# Nanobody variants against a Pseudomonadota acetyltransferase

A histidine on a helix, flanked by alanine, valine, threonine and leucine side chains, was the landmark of this site on an acetyltransferase from Pseudomonadota. The site also took in a loop histidine and strands carrying glutamate, histidine and arginine.

Target sequence: MLMIRLAVPADFSVLLSIERRAGERLRGHVAFPVFAAHGLTQDELADGVRQRRLWVVEYDDRIVIGYLLGGELDGGFHIRQMDVDPAYGRRGHGRALLRHACMVGRAEGYRQALLTTLRDVRWNAPFYRSEGFAELPIALQGEQMRAVLTHEQALGFPMHLRVAMAKPLGD

Starting nanobody (VHH): QLQLVESGGGLVQAGGSLRLSCTASGSADTMGWFRQGPGKEREFVASINISSGNTYYVDSVKGRFTISRDNAKNTLYLQMNSLKSEDTAVYYCAAFAWPRRRAYLHWGKGTRVTVSS

Here is the predicted structure of the unmutated complex.
């Protein structure tokens, strides 16, 4: 049974809670202050719902335990942010969300999925690598990806630990 | 299209002060200053998140530069104190917007700062 659905506004308060709890796993990492200072806004969540780019995963068909916010970047399908409630972590829910979003992107004609993440956090770059993402070389980065990375620098991210990644969305 | 107009650059002696201004034609989520010295790549200087007021500075300017914003005038400021010759650069205002899932980065034309010894 598929346990993934589009979000509705009634979900927003739990999504903000999940974002905060998931972010606490980074306490002690040099990037934690950036995540602590810059959370999702109501406007970003509402836009995600309106554009059909915000998905949630439910446990036991009742409890929202994770989300993925998608978008578009350089003509590719953008995985903008994904979190799973730490109480339900390591159960494949993040993998399910990612695969669902990539399936939607492929069905809508996108040729690749794109994201930025941390190199040295196990549930970041190593996780995406295990799902077929690879580092996107600077020469292949488009103008919108460069804008995202420049913005992340301005937010205080440790840019030597930030990586752009892409995954082909097959034929 | 968001437009950014910088002003306040000029010639100043080492140890002196200068205030840069950047007026924006619209709103942004984050604004900041970058600079490009002779023969160098453009580098980050300082930023401010518009909604939270949180600021961030490159280490080389901490304690000497202060970024601020006047929301009523839609104007970004960079107060530069204790200027050094290595601060000589063209200073660019930048604005970052993330409306509706799309990232936009806008640059001003720049204002020149020359610090003489």
């Amino acid at each position: 049974m598929l346990m993934i659905r589009l979000a509705v506004p009634a979900d927003f308060s739990v999504l903000l809670s999940i974002e905060r709890r998931a972010g606490e796993r980074l306490r002690g990492h040099v990037a934690f202050p950036v995540f602590a200072a810059h959370g999702l806004t109501q406007d970003e969540l509402a836009d995600g719902v309106r554009q059909r780019r915000l998905w949630v995963v439910e446990y036991d068909d009742r409890i929202v335990i994770g989300y993925l916010l998608g978008g578009e970047l350089d003509g590719g399908f953008h995985i903008r942010q994904m979190d799973v409630d730490p109480a339900y972590g390591r159960r494949g829910h993040g993998r399910a969300l990612l695969r669902h979003a990539c399936m939607v992107g492929r069905a809508e004609g996108y040729r690749q999925a794109l994201l930025t993440t941390l190199r040295d956090v196990r549930w970041n770059a190593p996780f995406y690598r295990s799902e077929g993402f690879a580092e996107l070389p600077i020469a292949l980065q488009g103008e919108q990806m460069r804008a995202v990375l420049t913005h992340e620098q301005a937010l205080g991210f440790p840019m030597h630990l930030r990586v752009a990644m892409a995954k082909p969305l097959g034929d | 299209q968001l437009q950014l107009v910088e002003s306040g650059g000029g010639l100043v002696q080492a140890g002196g002060s200068l205030r840069l201004s950047c007026t924006a034609s619209g709103s942004a989520d984050t604004m900041g200053w970058f600079r490009q010295g002779p023969g160098k790549e453009r580098e980050f200087v300082a930023s401010i998140n518009i909604s939270s007021g949180n600021t961030y500075y490159v280490d080389s300017v901490k304690g000497r530069f202060t970024i601020s914003r006047d929301n009523a005038k839609n104007t970004l400021y960079l107060q530069m104190n204790s200027l050094k010759s290595e601060d000589t650069a063209v200073y660019y205002c930048a604005a970052f917007a993330w409306p509706r899932r799309r990232a936009y980065l806008h640059w001003g034309k720049g204002t020149r700062v020359t610090v003489s010894s």

All structures and effects on binding described here were computed predictions, not measurements. Residues are numbered sequentially along each chain, without an antibody numbering scheme.

In the starting model, the binder's Thr30 hydrogen-bonded to that helix histidine, His151, and its Phe96 rested against the same ring. The binder's Phe34, Phe44, Ser47 and Leu105 lined the helix, while its Trp98 and Arg101 reached the target's strands. Each step mutated the best design so far, called the current lead.

## Step 1: T30H

According to the prediction, T30H made the binder worse at holding the target. Thr30 had both touched and hydrogen-bonded to the target's His151, whereas the variant could not be placed reliably. Histidine can also form hydrogen bonds, but its ring may have been too large to stand in for a short hydroxyl side chain. The starting design remained the current lead.

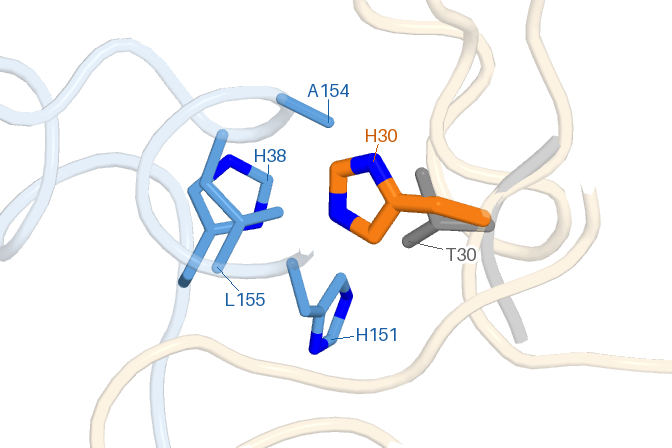
T30H overlaid on the earlier pose near target His38, His151, Ala154 and Leu155, with the old side chain gray, the new one orange and target residues blue. These views use one predicted model apiece and draw its polar contacts as dashes; the text counts only contacts that most of the models share.

## Step 2: T30V, W98V and R101Y

Together, T30V, W98V and R101Y compromised predicted affinity and were dropped. Valine lacked the hydroxyl that Thr30 had offered to target His151, and it was far smaller than Trp98, which had spanned target His78, Arg80 and Val148. Arg101 had lain against target Gln51, Arg53 and Gly71. The new contacts were uncertain, and no single mutation could be blamed.

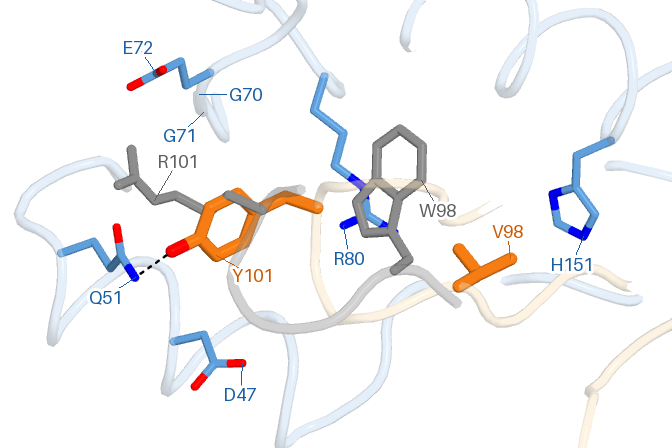
R101Y and W98V near target Asp47, Gln51, Glu72, Arg80 and His151.

## Step 3: F96L, R101F and L105G

The F96L, R101F and L105G variant was flagged in the prediction as probably looser than the current lead. It gave up the aromatic ring against target His151, the arginine beside target Gln51 and the leucine covering target Ala147 and Thr150. No dependable binding geometry emerged, so poorer coverage of the helix was only a possible cause.

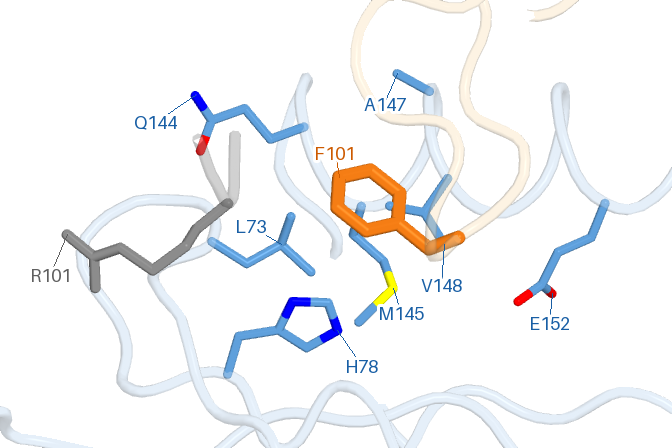
R101F overlaid on the earlier pose, with target Leu73, His78, Gln144 and Val148.

## Step 4: S47Y, W98E and L105R

Modeling suggested that S47Y, W98E and L105R loosened binding relative to the current lead. Ser47 had hydrogen-bonded to the backbone of target Ala154, a close approach that tyrosine would struggle to copy. The other mutations put charges where the binder's Trp98 and Leu105 had supplied nonpolar surface. Any of these could have contributed, and the variant's position stayed unresolved.

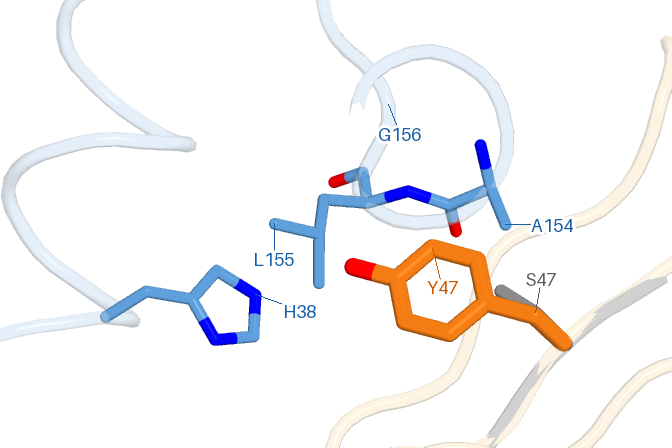
S47Y overlaid on the earlier pose near target His38, Ala154, Leu155 and Gly156.

## Step 5: S47M, R101D and A103M

With S47M, R101D and A103M, the computed outcome was a binder likely looser than the current lead. Met47 could not repeat serine's hydrogen bond to target Ala154, and Asp101 put a negative charge where the binder's backbone had bonded to target Asp47. Ala103 had only grazed target Gln144 and Val148. The model gave no trustworthy placement for the replacements.

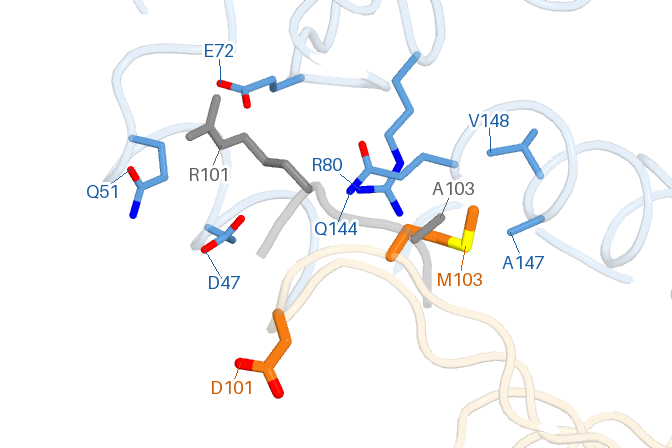
R101D and A103M overlaid on the earlier pose near target Asp47, Gln51, Gln144 and Val148.

## Step 6: N54V and P99S

According to the prediction, N54V and P99S made the binder far better at holding the target, and this variant became the current lead. Asn54 had only brushed target Ala37, whereas Val54 settled against target His38, whose ring offers a flat face to a small nonpolar group.

Neither proline nor serine at binder position 99 kept a steady contact. Nearby, however, the binder's Arg101 gained a backbone-to-backbone hydrogen bond with target Glu72, and its Arg102 came to lie against that glutamate, while its Trp98 lost touch with target Val148. Removing proline may have freed the loop to meet the strand, but neither mutation was tested alone.

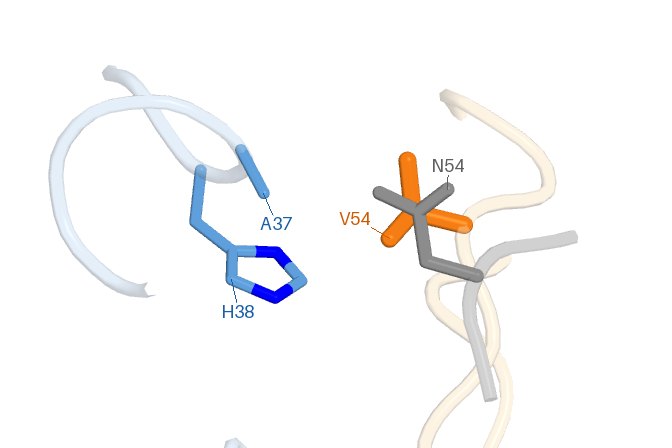
N54V beside target Ala37 and His38.

## Step 7: R102H

The R102H mutation boosted predicted affinity and was carried forward. Arg102 had formed a salt bridge with target Glu72; His102 stayed against that residue and hydrogen-bonded to it instead. Elsewhere, the binder's Asn49 lost a hydrogen bond to target His38. These contacts did not readily explain the gain.

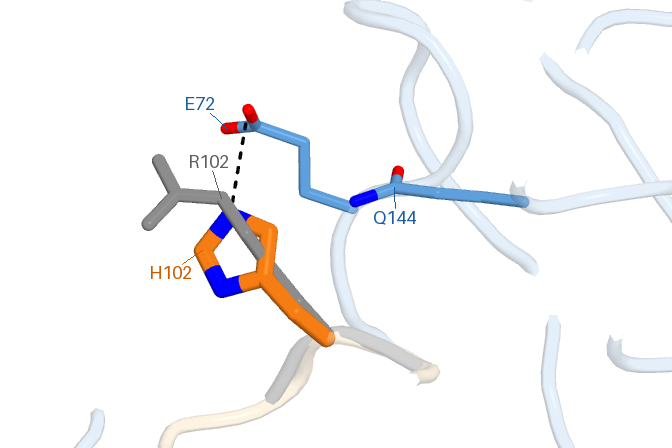
R102H beside target Glu72 and Gln144.

## Step 8: R101G and A103L

R101G with A103L was flagged as probably indistinguishable from the current lead in predicted binding, and was not kept. Gly101 gave up arginine's contacts with target Gln51, Arg53 and Gly71, but retained the backbone bond to target Glu72 and removed a positive charge from beside Arg53. Leu103 reached target Val148 and His151, and the binder's Phe96 traded target Ala147 for Thr150 and Ala154. Gains and losses may have canceled.

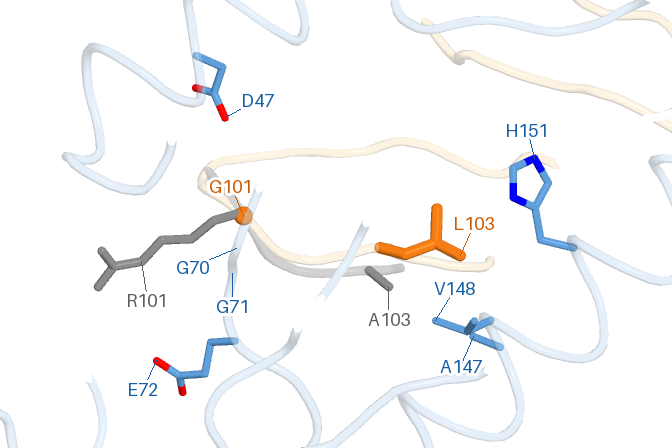
R101G and A103L near target Gly71, Glu72, Val148 and His151.

## Step 9: V54I, Y56H and W98E

Modeling suggested that V54I, Y56H and W98E greatly loosened binding. In the current lead, Val54 had met target His38, Tyr56 had covered target Leu155 and Gly156, and Trp98 had lain against target His78 and Arg80. The variant found no convincing position. Exchanging a broad ring for a carboxylate was the most drastic change chemically, though its share of the loss was unknown.

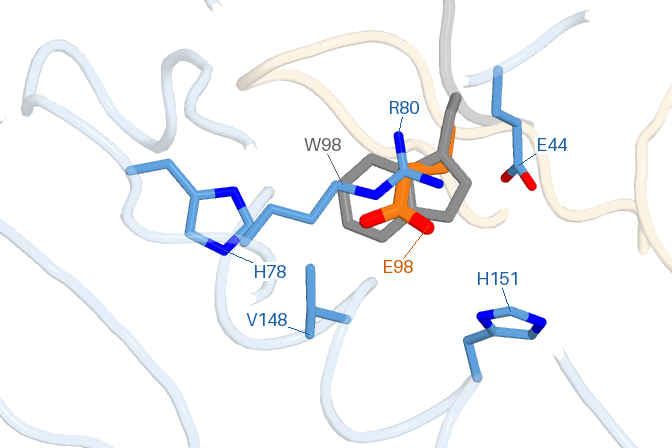
W98E overlaid on the earlier pose near target Glu44, His78, Arg80 and Val148.

## Step 10: R100G

For R100G, the computed outcome was a binder likely far looser than the current lead. Arg100 had made only glancing contact with target Asp47 and Gln51. Gly100 still skimmed Gln51, and the binder's Val54 gained contact with target Ala37. Such small changes did not account for so large a loss.

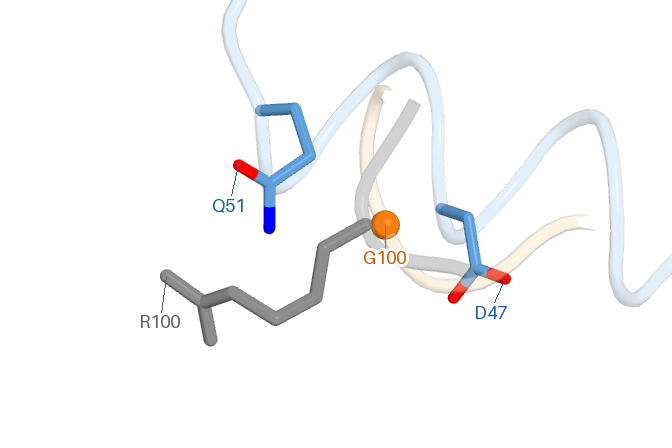
R100G near target Asp47 and Gln51.

## Step 11: R100G, R101G and H102R

According to the prediction, R100G, R101G and H102R made the binder better at holding the target, and all three entered the current lead. Gly100 remained at the fringe of the interface. Gly101 kept the backbone bond to target Glu72 while shedding arginine's side-chain contacts and its charge near target Arg53. Arg102 restored the salt bridge to Glu72, and the binder's Asn49 regained its hydrogen bond to target His38.

R100G alone had been strongly disfavored, and histidine had earlier outranked arginine at 102, so these positions appeared to depend on one another. Adjacent glycines may have let the loop fit the strand more comfortably.

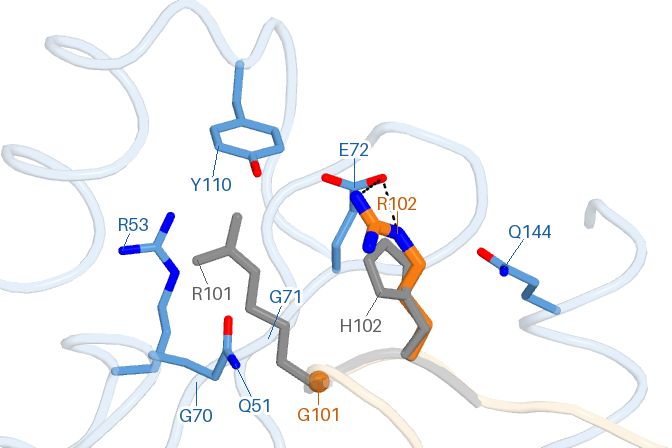
R101G and H102R near target Gln51, Arg53, Gly71 and Glu72.

## Step 12: V54S, Y56T and F96S

Together, V54S, Y56T and F96S severely compromised predicted affinity. Small polar side chains replaced the valine on target His38, the tyrosine on target Leu155 and Gly156, and the phenylalanine on target Ala147 and His151. The complex was no longer well defined, plausibly because so much nonpolar surface went at once.

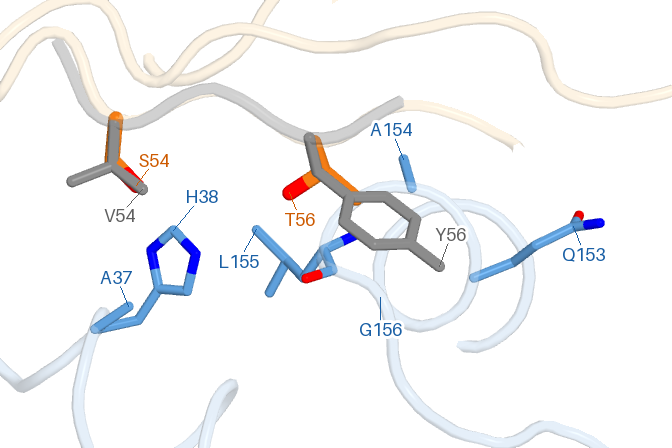
Y56T and V54S overlaid on the earlier pose near target Ala37, His38, Leu155 and Gly156.

## Step 13: F96N

F96N was flagged in the prediction as probably far looser than the current lead. Phe96 had bridged target Ala147 and His151, a helical turn apart, and the asparagine variant could not be positioned with confidence. This single mutation suggested that a small polar amide was a poor substitute for a hydrophobic ring on that face of the helix.

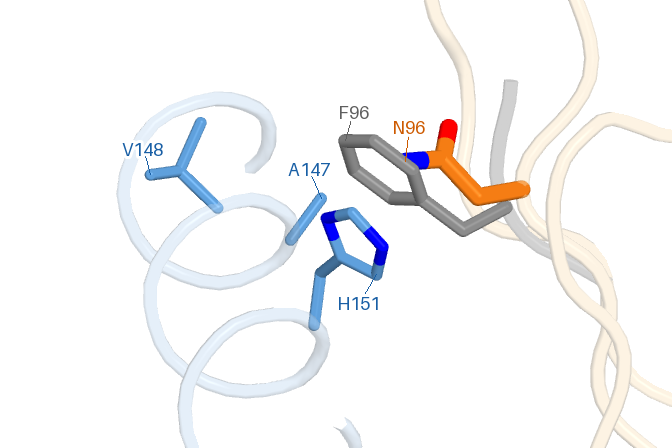
F96N overlaid on the earlier pose near target Ala147, Val148 and His151.

## Step 14: Y56L and G101Y

The modeled complex suggested that Y56L and G101Y loosened binding sharply. Leu56 only skimmed target Gln153 through Gly156, where tyrosine had sat against Leu155 and Gly156. Tyr101 contacted target Gln51, Arg53, Gly71 and Glu72 but lacked glycine's backbone bond to Glu72, and the binder's Trp98 lost target Val148. The added side-chain contact apparently could not offset these losses.

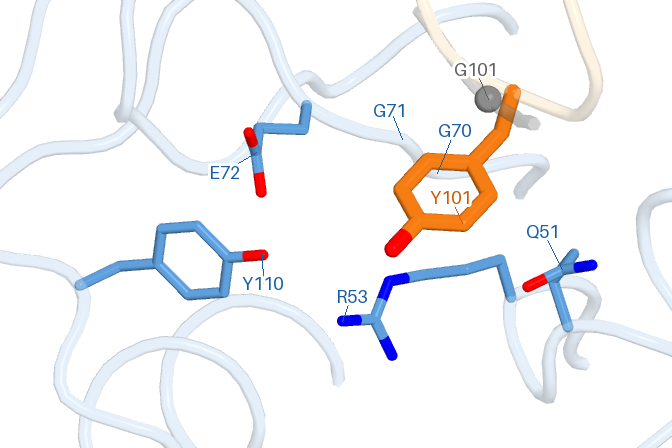
G101Y near target Gln51, Arg53, Gly71 and Glu72.

## Step 15: L105M

For L105M, the computed outcome was a binder likely on par with the current lead, so leucine stayed. Met105 preserved the contacts with target Ala147 and Thr150 and also reached target His151. A similarly sized hydrophobic side chain seemed to serve equally well, with no evident benefit from the extra contact.

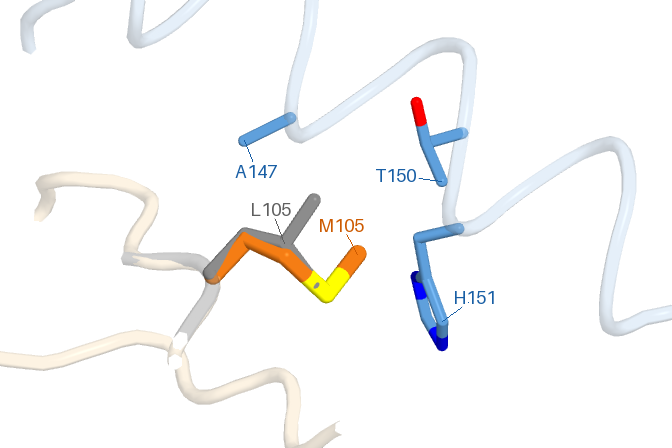
L105M beside target Ala147, Thr150 and His151.

## Step 16: V54N, W98V and L105P

According to the prediction, V54N, W98V and L105P made the binder far worse at holding the target. The mutations removed the valine on target His38, shrank the side chain spanning target His78, Arg80 and Val148, and put a backbone-constraining proline in place of the leucine on target Ala147 and Thr150. The resulting pose was unreliable, and the individual effects could not be separated.

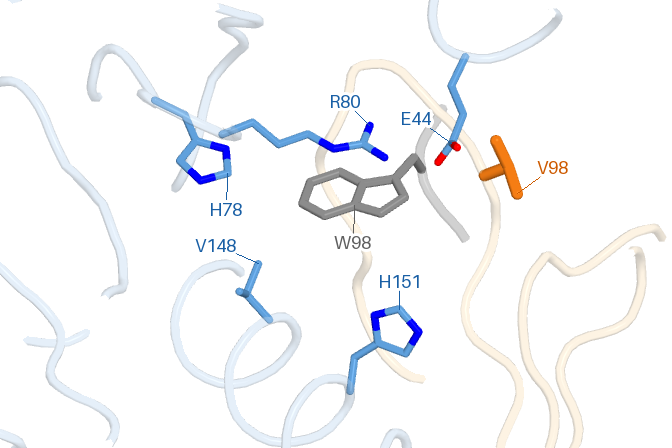
W98V overlaid on the earlier pose near target His78, Arg80, Val148 and His151.

## Step 17: F96Y and G100I

The F96Y and G100I mutations severely compromised predicted affinity. Tyr96 still lay against target Ala147 and His151, and Ile100, like glycine, only grazed target Asp47 and Gln51, so the contacts offered no explanation. Burying a hydroxyl or restricting the loop could each have carried a cost.

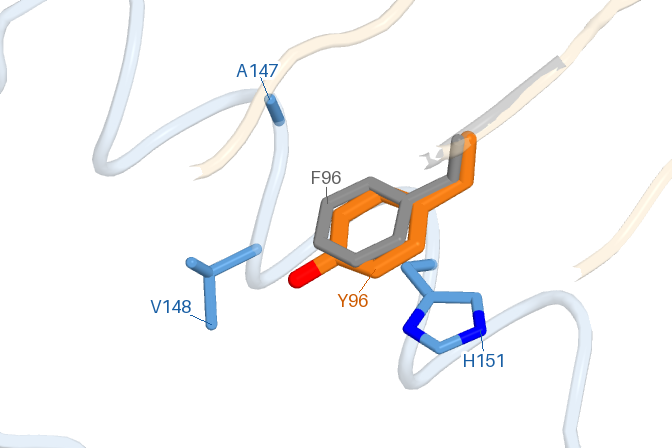
F96Y beside target Ala147, Val148 and His151.

## Step 18: S47R

S47R was flagged in the prediction as probably far looser than the current lead. Ser47 had nestled against target Ala154 and hydrogen-bonded to its backbone, while the arginine variant had no clear placement. The long, charged side chain probably did not fit where the partners approached so closely, in keeping with the losses in variants that included tyrosine or methionine there.

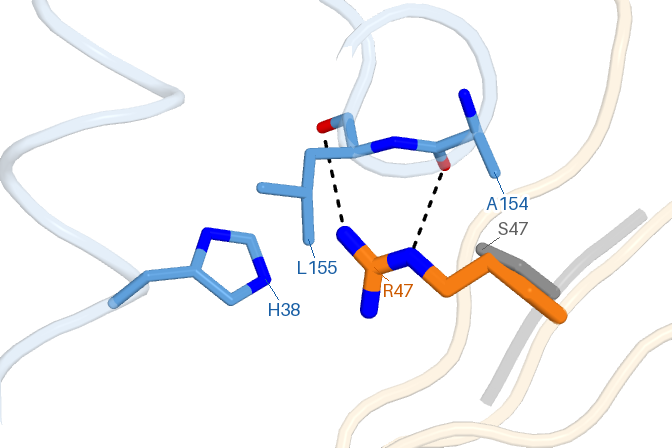
S47R overlaid on the earlier pose near target His38, Ala154 and Leu155.

## Final design and site preferences

The overall best design came from step 11 and was predicted to bind far better than the start. It carried N54V, P99S, R100G and R101G, with position 102 back at its original arginine.

Final sequence: QLQLVESGGGLVQAGGSLRLSCTASGSADTMGWFRQGPGKEREFVASINISSGVTYYVDSVKGRFTISRDNAKNTLYLQMNSLKSEDTAVYYCAAFAWSGGRAYLHWGKGTRVTVSS

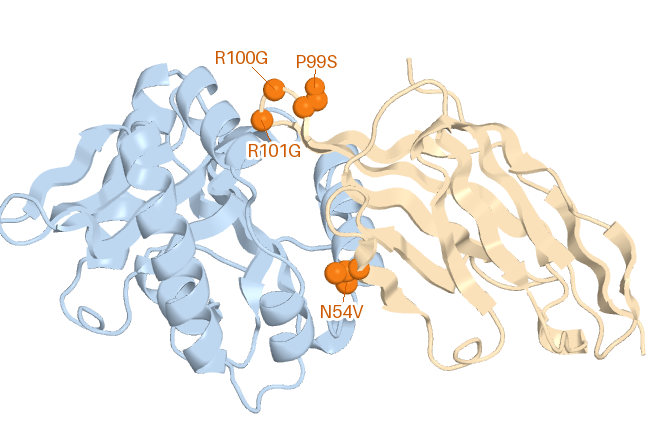
The whole final complex, with the target pale blue, the binder pale orange and side chains that differ from the start as orange spheres.

The predictions favored a binder that covered the target's His151 helix with hydrophobic side chains and small hydrogen-bonding ones. Single mutations supported the binder's Phe96 against target Ala147 and His151, its Thr30 bonded to His151, and its Ser47 bonded to the backbone of target Ala154. Leucine or methionine served at binder position 105. The binder's Phe34, Phe44 and Trp107 also lined the helix but were never varied.

Around the helix, the favored designs placed Val54 on target His38, Tyr56 on target Leu155 and Gly156, and Trp98 across target His78 and Arg80, although that evidence came only from combined mutations. At target Glu72, the best arrangement was a binder loop of Ser99, Gly100, Gly101 and Arg102, which supplied a backbone hydrogen bond and a salt bridge. That loop was best judged as a unit, since glycine at 100 was disfavored when introduced alone.

The predictions argued against bulky side chains at binder positions 30 and 47 and against a small polar residue at 96. They also disfavored every combination that replaced the binder's Tyr56 or Trp98, including one that added side-chain contact at 101 while giving up the backbone bond to target Glu72.